The target is a STAS/SEC14 domain-containing protein from Aequorivita.

Target sequence: MEPNNIKLSFGTARIYGNIVEIIIDEGTVFHQGSLKELFNLFDTHFPDENFGYISNRLNDYSIDLSPALYQSFHKNLTAVAALCYSEISYKNAMFEKAFYKHKPFDAFKDYDQAIKWIKTYL

Starting minibinder sequence: SLEEIKRELQRKARKLAKMAKNKAPVSDIEKEATKFYEYAKNSGNEALYEFVKKVYKFFLKIKGDLEYFHEALLNALRSFLRFIAKQ

The predicted pose of the binder on its target:
């Protein structure tokens, strides 16, 4: 399967079967509007299908951590994996995990481990 | 008052952020983090308290990681400061 790069206002999406991978642009502040754009993407590519989400933390970005942001969820999103390339990115994801209550969320330093974990929820 | 609570929590968070940025000793940061947590807990504002509690619990989890502790805490405090500015 060849991934297509889908441009978003805050980054790039890649879709592989039932997995969407998102790379957020350097210096972005991810907020509720970003989430709305993501949900529209999900509805377009996964109508009535379960899917997993990989947050590929290749670039540095910030998240507006608010109850409203993290109480939002998508009915068919089954799990979120944060793929981290540094210890500080991993620590940031550990803090973020405390806010994500609706679906399984975990952080990984290895892509294959993230994929394997996501697939257990598909 | 909500404005009084916001101003005090912002002041405490900025003090902690400055301490983290300047790599203050963990013991000094813990004293201030405890004051930050206790003020939020006693404030009566549930949303602000819940966020501060997550920052405080995160601090307790990472305070033994001397290499990354200051930067990770600073990032969490910056997230709180963005949140409270919108309240």
């Amino acid at each position: 399967m060849e991934p297509n790069n889908i441009k978003l206002s805050f980054g790039t999406a890649r879709i592989y079967g039932n997995i969407v991978e998102i790379i957020i642009d350097e210096g972005t502040v991810f907020h509720q509007g970003s989430l709305k754009e993501l949900f529209n993407l999900f509805d377009t590519h996964f109508p009535d299908e379960n899917f997993g989400y990989i947050s590929n933390r290749l670039n540095d970005y910030s998240i507006d951590l608010s109850p409203a942001l993290y109480q939002s969820f998508h009915k068919n999103l089954t799990a979120v994996a944060a793929l981290c390339y540094s210890e500080i990115s991993y620590k940031n994801a550990m803090f973020e995990k405390a806010f994500y209550k609706h679906k399984p969320f975990d952080a990984f330093k290895d892509y294959d481990q993230a994929i394997k974990w996501i697939k257990t929820y598909l | 008052s909500l404005e009084e609570i916001k101003r005090e929590l912002q002041r405490k968070a900025r003090k902690l952020a400055k301490m983290a940025k300047n790599k203050a000793p963990v013991s000094d940061i813990e004293k201030e983090a405890t004051k930050f947590y206790e003020y939020a807990k006693n404030s009566g504002n549930e949303a602000l308290y819940e966020f501060v509690k997550k920052v405080y619990k995160f601090f307790l989890k990472i305070k033994g990681d001397l290499e990354y502790f200051h930067e990770a805490l600073l990032n969490a405090l910056r997230s709180f400061l963005r949140f409270i500015a919108k309240q």

All the structures and outcomes here are computed predictions, and none comes from an experiment.

## Variant 1: positions 54 and 72

What happens when the binder changes K to V at position 54 and A to Y at position 72?

Prediction: It binds far worse than the starting design, with no reliable placement on the target. K54 originally lies against the target's A98 and F99, and A72 against its K91. Valine may be too short or tyrosine too bulky, but their effects cannot be separated. The start remains the working design.

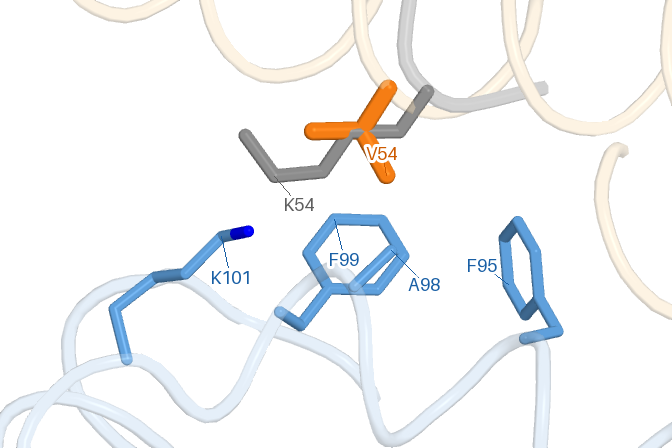
K to V at position 54 near target F95, A98, F99 and K101, with the old side chain gray, the new one orange and the target's residues blue. The close-ups each come from a single predicted structure, whose polar contacts are dashed; the description keeps to bonds found in a majority of the models.

## Variant 2: positions 55, 75 and 83

How does the binder fare with V to L at position 55, N to F at 75 and F to Q at 83?

Prediction: Binding is much worse, and the complex becomes uncertain. In the working design, V55 touches target F95, N75 hydrogen-bonds to target N92, and F83 rests on the target's S66 and P67. Disturbing any of these could be responsible.

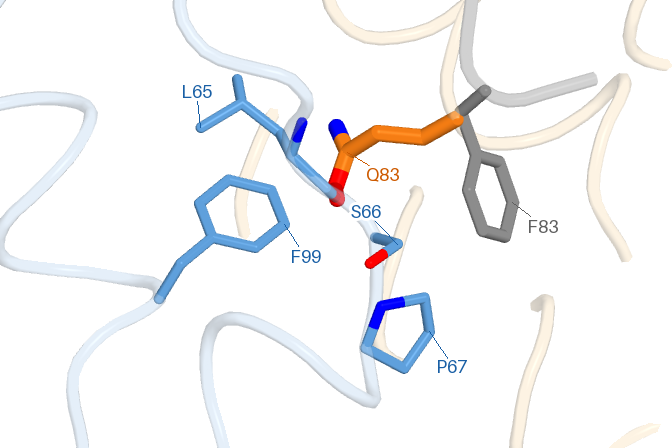
F to Q at position 83, with target L65, S66, P67 and F99.

## Variant 3: positions 47 and 76

What about A to E at position 47 with A to P at position 76?

Prediction: This variant binds better and becomes the working design. Position 47 has no lasting target contact either way, while P76 in helix 4 meets target F95 just as alanine does. Binder K61 loses touch with target M94, and binder N75 loses its hydrogen bond to target N92. Proline may fit the aromatic ring more snugly, but the contacts do not explain the gain or assign it to either change.

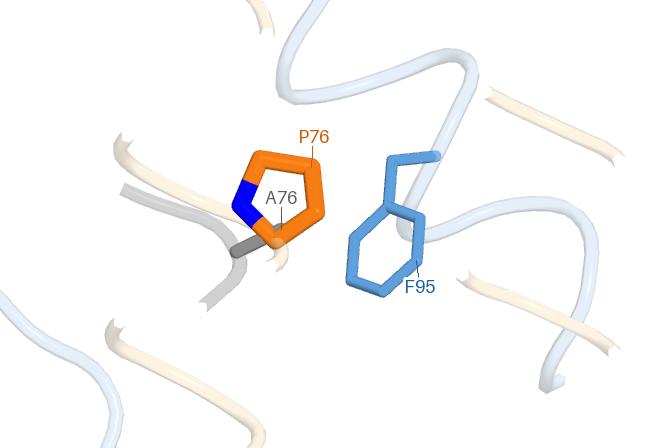
A to P at position 76, beside target F95.

## Variant 4: position 58

What does F to Q at position 58 do?

Prediction: The binder does far worse, with no dependable binding arrangement. Its F58, in helix 3, normally lies across K91, M94 and F95 on a target helix. Polar glutamine is probably a poor substitute for a broad ring on this largely greasy surface.

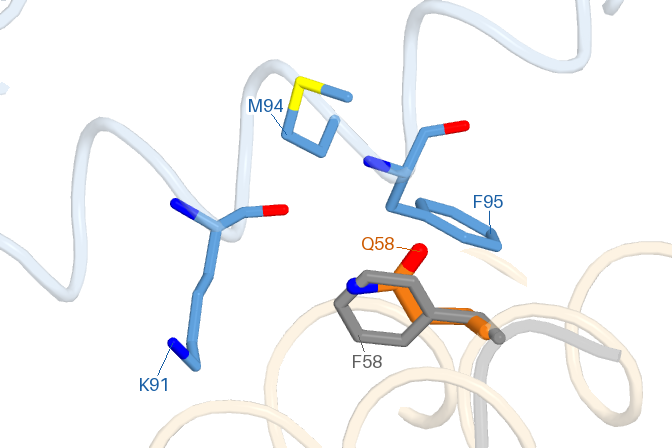
F to Q at position 58, overlaid on the earlier design's pose, with target K91, M94 and F95.

## Variant 5: position 51

How does F to V at position 51 compare?

Prediction: Binding is much worse. F51 in helix 3 reaches the target's F99, whereas valine makes no consistent contact. Binder F83 also shifts from target S66 to L65. Both side chains at 51 are hydrophobic, so the likely problem is lost reach and aromatic surface.

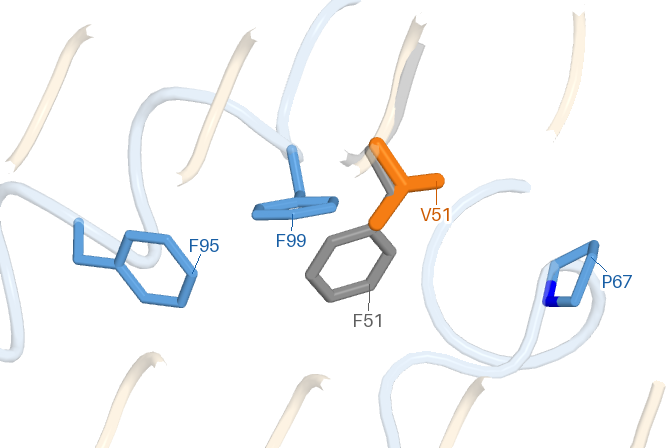
F to V at position 51, with target P67, F95 and F99.

## Variant 6: positions 58, 71 and 72

What follows from F to E at position 58, E to L at 71 and A to L at 72?

Prediction: The variant binds far worse, and its location on the target is unclear. The changes replace the ring over target K91, M94 and F95, along with side chains touching target I88 and K91. A charge on that greasy patch is a plausible culprit, though the leucines may contribute.

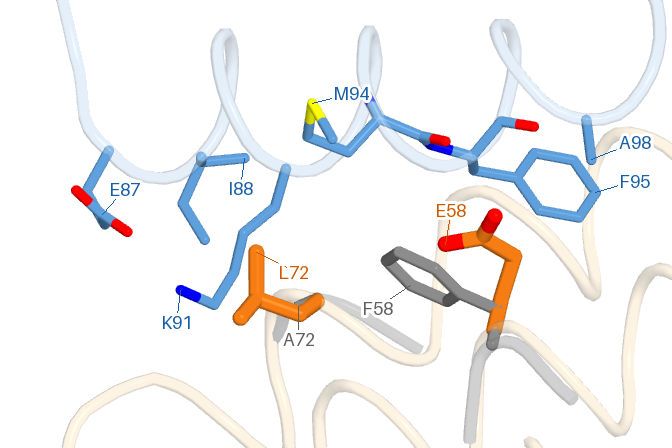
F to E at position 58 and A to L at 72, overlaid on the earlier design's pose, near target I88, K91, M94 and F95.

## Variant 7: positions 54 and 58

What if the binder takes K to I at position 54 and F to I at position 58?

Prediction: It binds much worse, without a trustworthy docked structure. Isoleucine is hydrophobic but short and branched. It may fail to span target K91, M94 and F95 from position 58, or to reach target A98 and F99 from position 54.

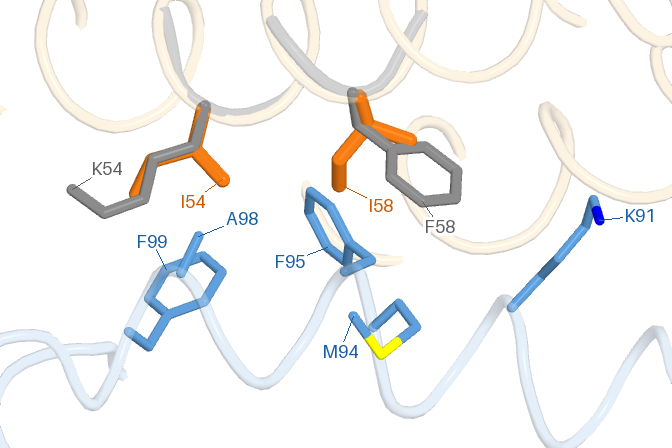
K to I at position 54 and F to I at 58, overlaid on the earlier design's pose, with target K91, M94, F95, A98 and F99.

## Variant 8: position 65

What is the effect of D to N at position 65?

Prediction: Binding is far worse, and no convincing complex forms. D65, in a binder loop, makes a salt bridge with target K91 while sitting near the negative target E87. Asparagine keeps the size but drops the charge, which suggests that attraction to K91 outweighs any repulsion from E87.

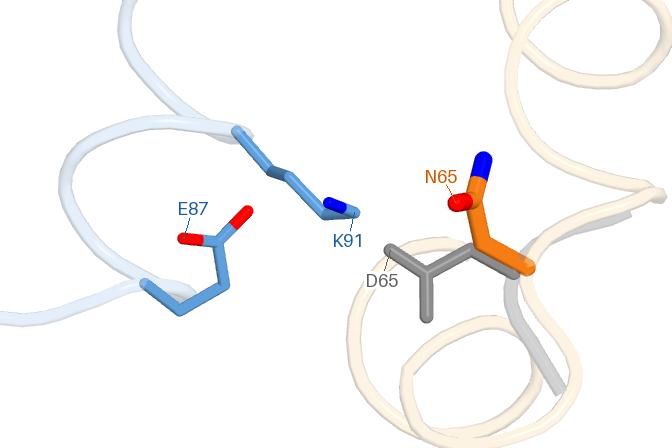
D to N at position 65, overlaid on the earlier design's pose, with target E87 and K91.

## Variant 9: positions 55 and 86

Where do V to A at position 55 and K to M at position 86 leave the binder?

Prediction: It binds far worse, with its placement in doubt. Alanine offers less surface to target F95 than V55 does, and methionine cannot make K86's salt bridge to target D64. Either loss could matter.

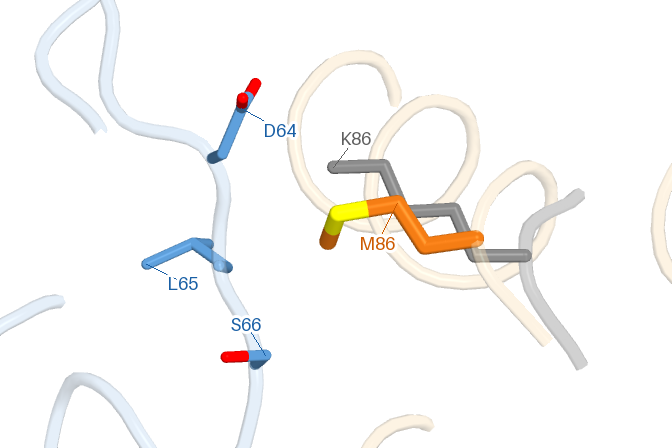
K to M at position 86, with target D64, L65 and S66.

## Variant 10: position 83

How does the binder respond to F to D at position 83?

Prediction: Binding becomes much worse, and the arrangement is unreliable. F83 in helix 4 covers S66 and P67 in a target loop. Aromatic rings often stack well on proline, and a small, charged aspartate probably cannot supply that fit.

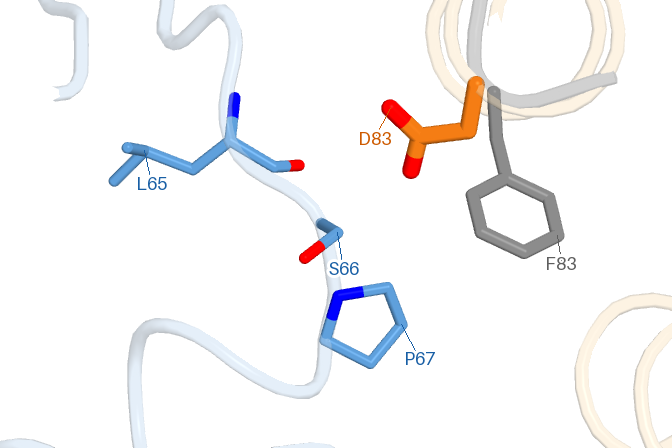
F to D at position 83, overlaid on the earlier design's pose, with target L65, S66 and P67.

## Variant 11: position 75

What comes of N to P at position 75?

Prediction: The variant binds far worse. Proline still touches target N92, but binder F58 loses contact with target M94. A second proline directly before P76 may distort helix 4 and unsettle the interface.

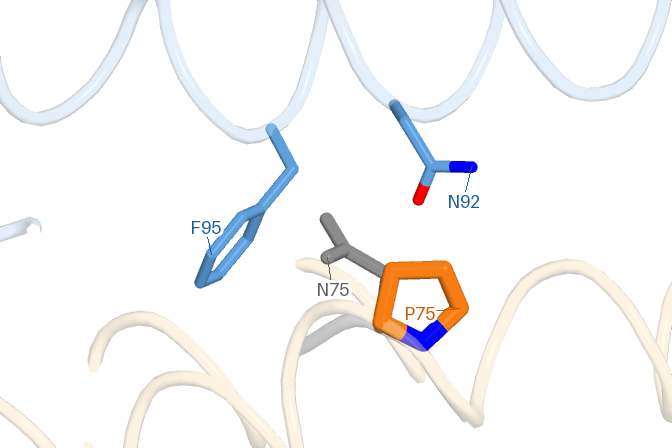
N to P at position 75, with target N92 and F95.

## Variant 12: position 83

And what about F to V at position 83?

Prediction: This binds worse. Valine touches target L65 in place of S66 and P67, and binder F58 slips off target M94. The loss is milder than with aspartate, suggesting that hydrophobicity helps but cannot replace the ring.

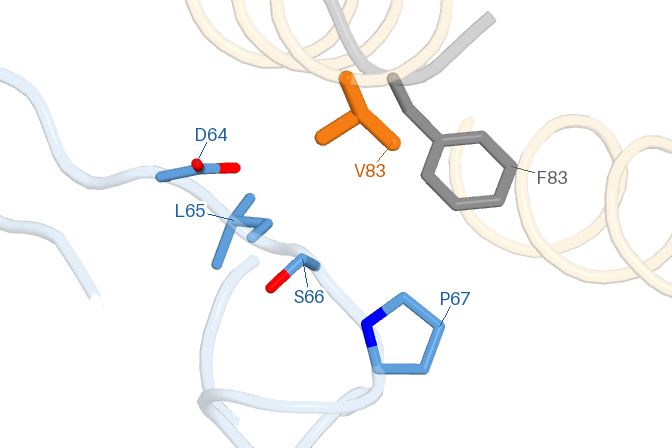
F to V at position 83, with target D64, L65, S66 and P67.

## Variant 13: position 75

How does N to Y at position 75 play out?

Prediction: The binder binds better, and the change joins the working design. Asparagine touches only target N92, whereas tyrosine also lies against F95 and E96 and hydrogen-bonds to E96. Binder R82 gains contact with target D64 too. A ring with a polar tip seems well suited to this mixed surface. The phenylalanine in variant 2 came with other changes, so it cannot show how much the hydroxyl matters.

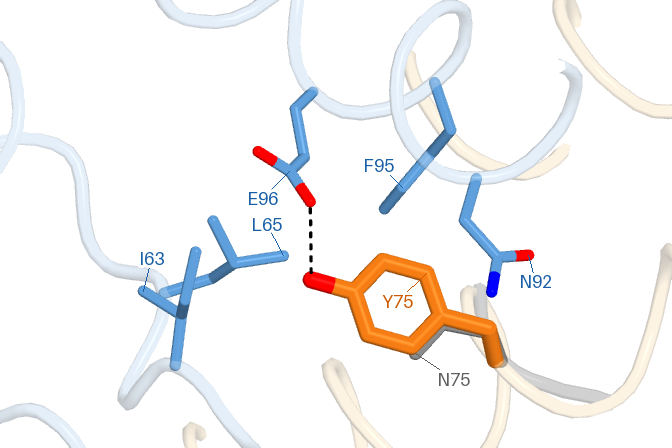
N to Y at position 75, with target I63, L65, N92, F95 and E96.

## Variant 14: positions 16, 33 and 67

What happens with L to I at position 16, A to M at 33 and E to K at 67?

Prediction: Binding stays about the same, and the changes are not kept. These positions lie in the binder's helix 1, helix 2 and a loop. None holds a contact with the target before or after, which fits the outcome.

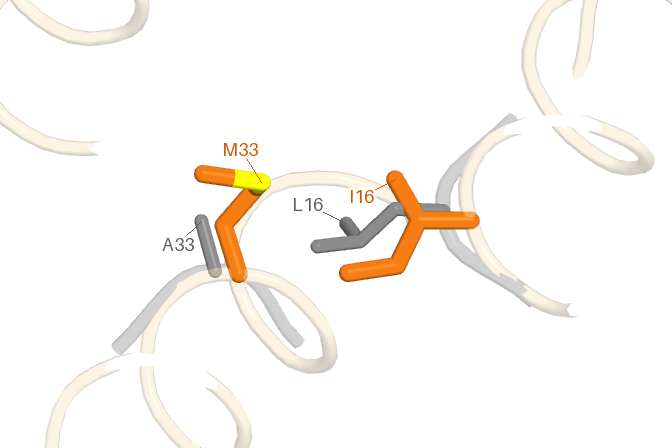
L to I at position 16 and A to M at 33, with no target residue near enough to show.

## Variant 15: positions 58, 68 and 72

What is the result of F to Y at position 58, Y to F at 68 and A to T at 72?

Prediction: The variant binds worse. Y58 keeps target M94 and F95 and trades side-chain packing on K91 for a hydrogen bond to its backbone. F68 retains target E87, I88 and K91, and T72 retains K91, but binder D65 no longer nestles against that lysine. The fit around K91 may suffer, though no single change can be blamed.

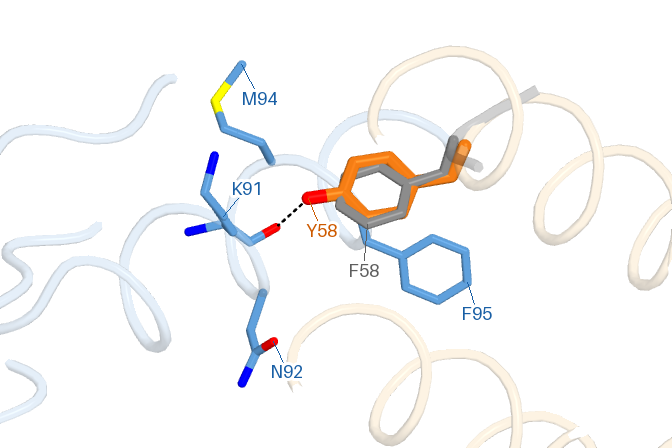
F to Y at position 58, with target K91, N92, M94 and F95.

## Variant 16: positions 55, 58 and 71

How do V to M at position 55, F to W at 58 and E to Y at 71 fare together?

Prediction: Binding is worse. Each larger side chain keeps the same target partners: F95 for M55, K91, M94 and F95 for W58, and I88 for Y71. Crowding is possible, but the contacts reveal no cause.

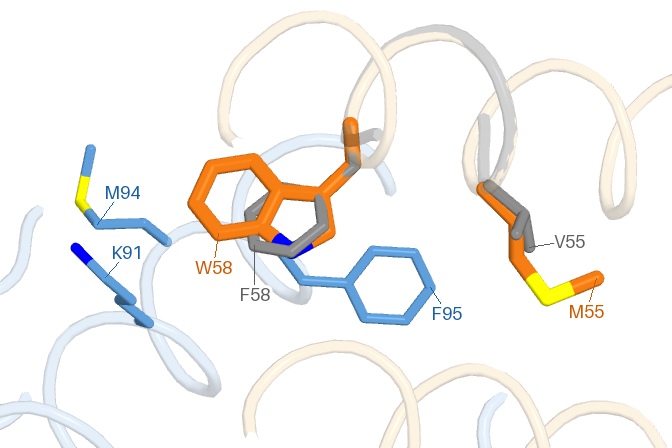
F to W at position 58 and V to M at 55, with target K91, M94 and F95.

## Variant 17: position 12

What does K to R at position 12 bring?

Prediction: Binding is essentially unchanged, so K12 stays. This helix 1 position keeps its positive charge and engages the target in neither form.

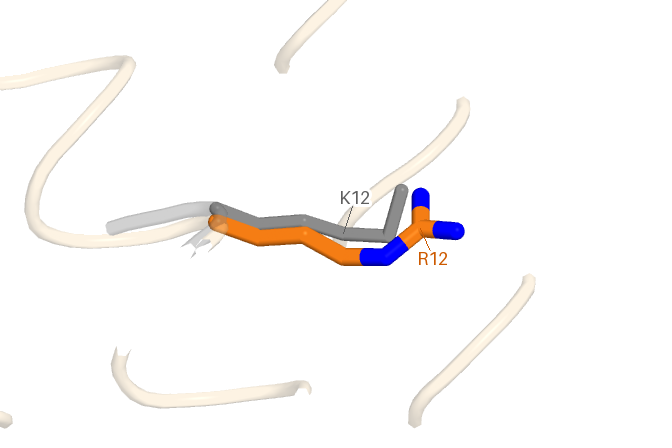
K to R at position 12, with no target residue close enough to draw.

## Variant 18: positions 17, 69 and 83

What about A to V at position 17, F to V at 69 and F to Y at 83?

Prediction: This variant binds better and becomes the working design. Positions 17 and 69 have no stable target contact before or after, and Y83 keeps an aromatic ring on target S66 and P67. The hydroxyl or a subtle shift within the binder might help, but these contacts leave the gain unexplained.

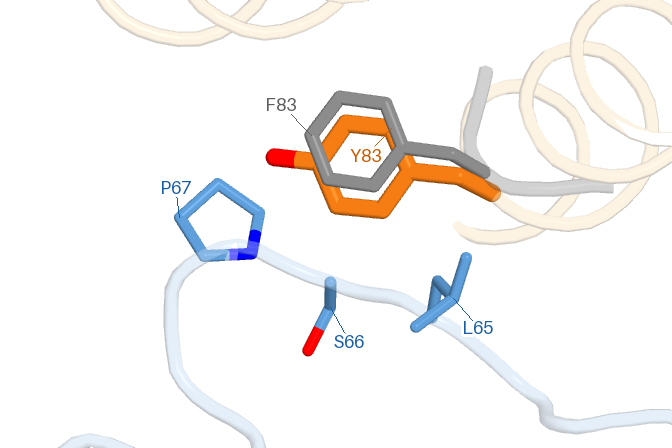
F to Y at position 83, with target L65, S66 and P67.

## What this target wants

The best design is variant 18, which also carries the changes from variants 3 and 13. It is predicted to bind far better than the start, with a confidently modelled interface.

Final sequence: SLEEIKRELQRKARKLVKMAKNKAPVSDIEKEATKFYEYAKNSGNEELYEFVKKVYKFFLKIKGDLEYVHEALLYPLRSFLRYIAKQ

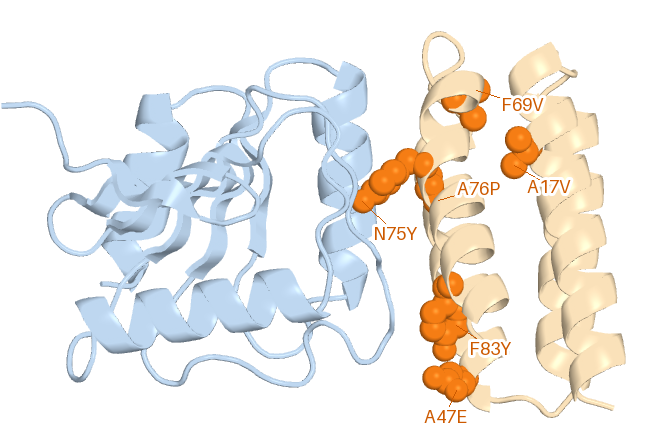
The whole final complex, with the target pale blue, the binder pale orange and side chains that differ from the start as orange spheres.

The predictions favor aromatic side chains at binder positions 51, 58, 75 and 83. F51 meets target L65 and F99, F58 covers K91, M94 and F95, and Y83 rests on S66 and P67. In the final model, Y75 bridges the target's helix and loop, touching S62, L65, N92, F95 and E96 and hydrogen-bonding to E96 and the backbone of I63.

They also favor a negative charge at binder position 65, facing target K91. The best design keeps K86 paired with target D64, K54 along target A98 and F99, Y68 beside target I88, and compact side chains at 55, 72 and 76, although none of these is tested alone.

The changes to avoid, by these predictions, are smaller non-aromatic side chains at 51, 58 or 83, neutralizing D65, and proline at 75.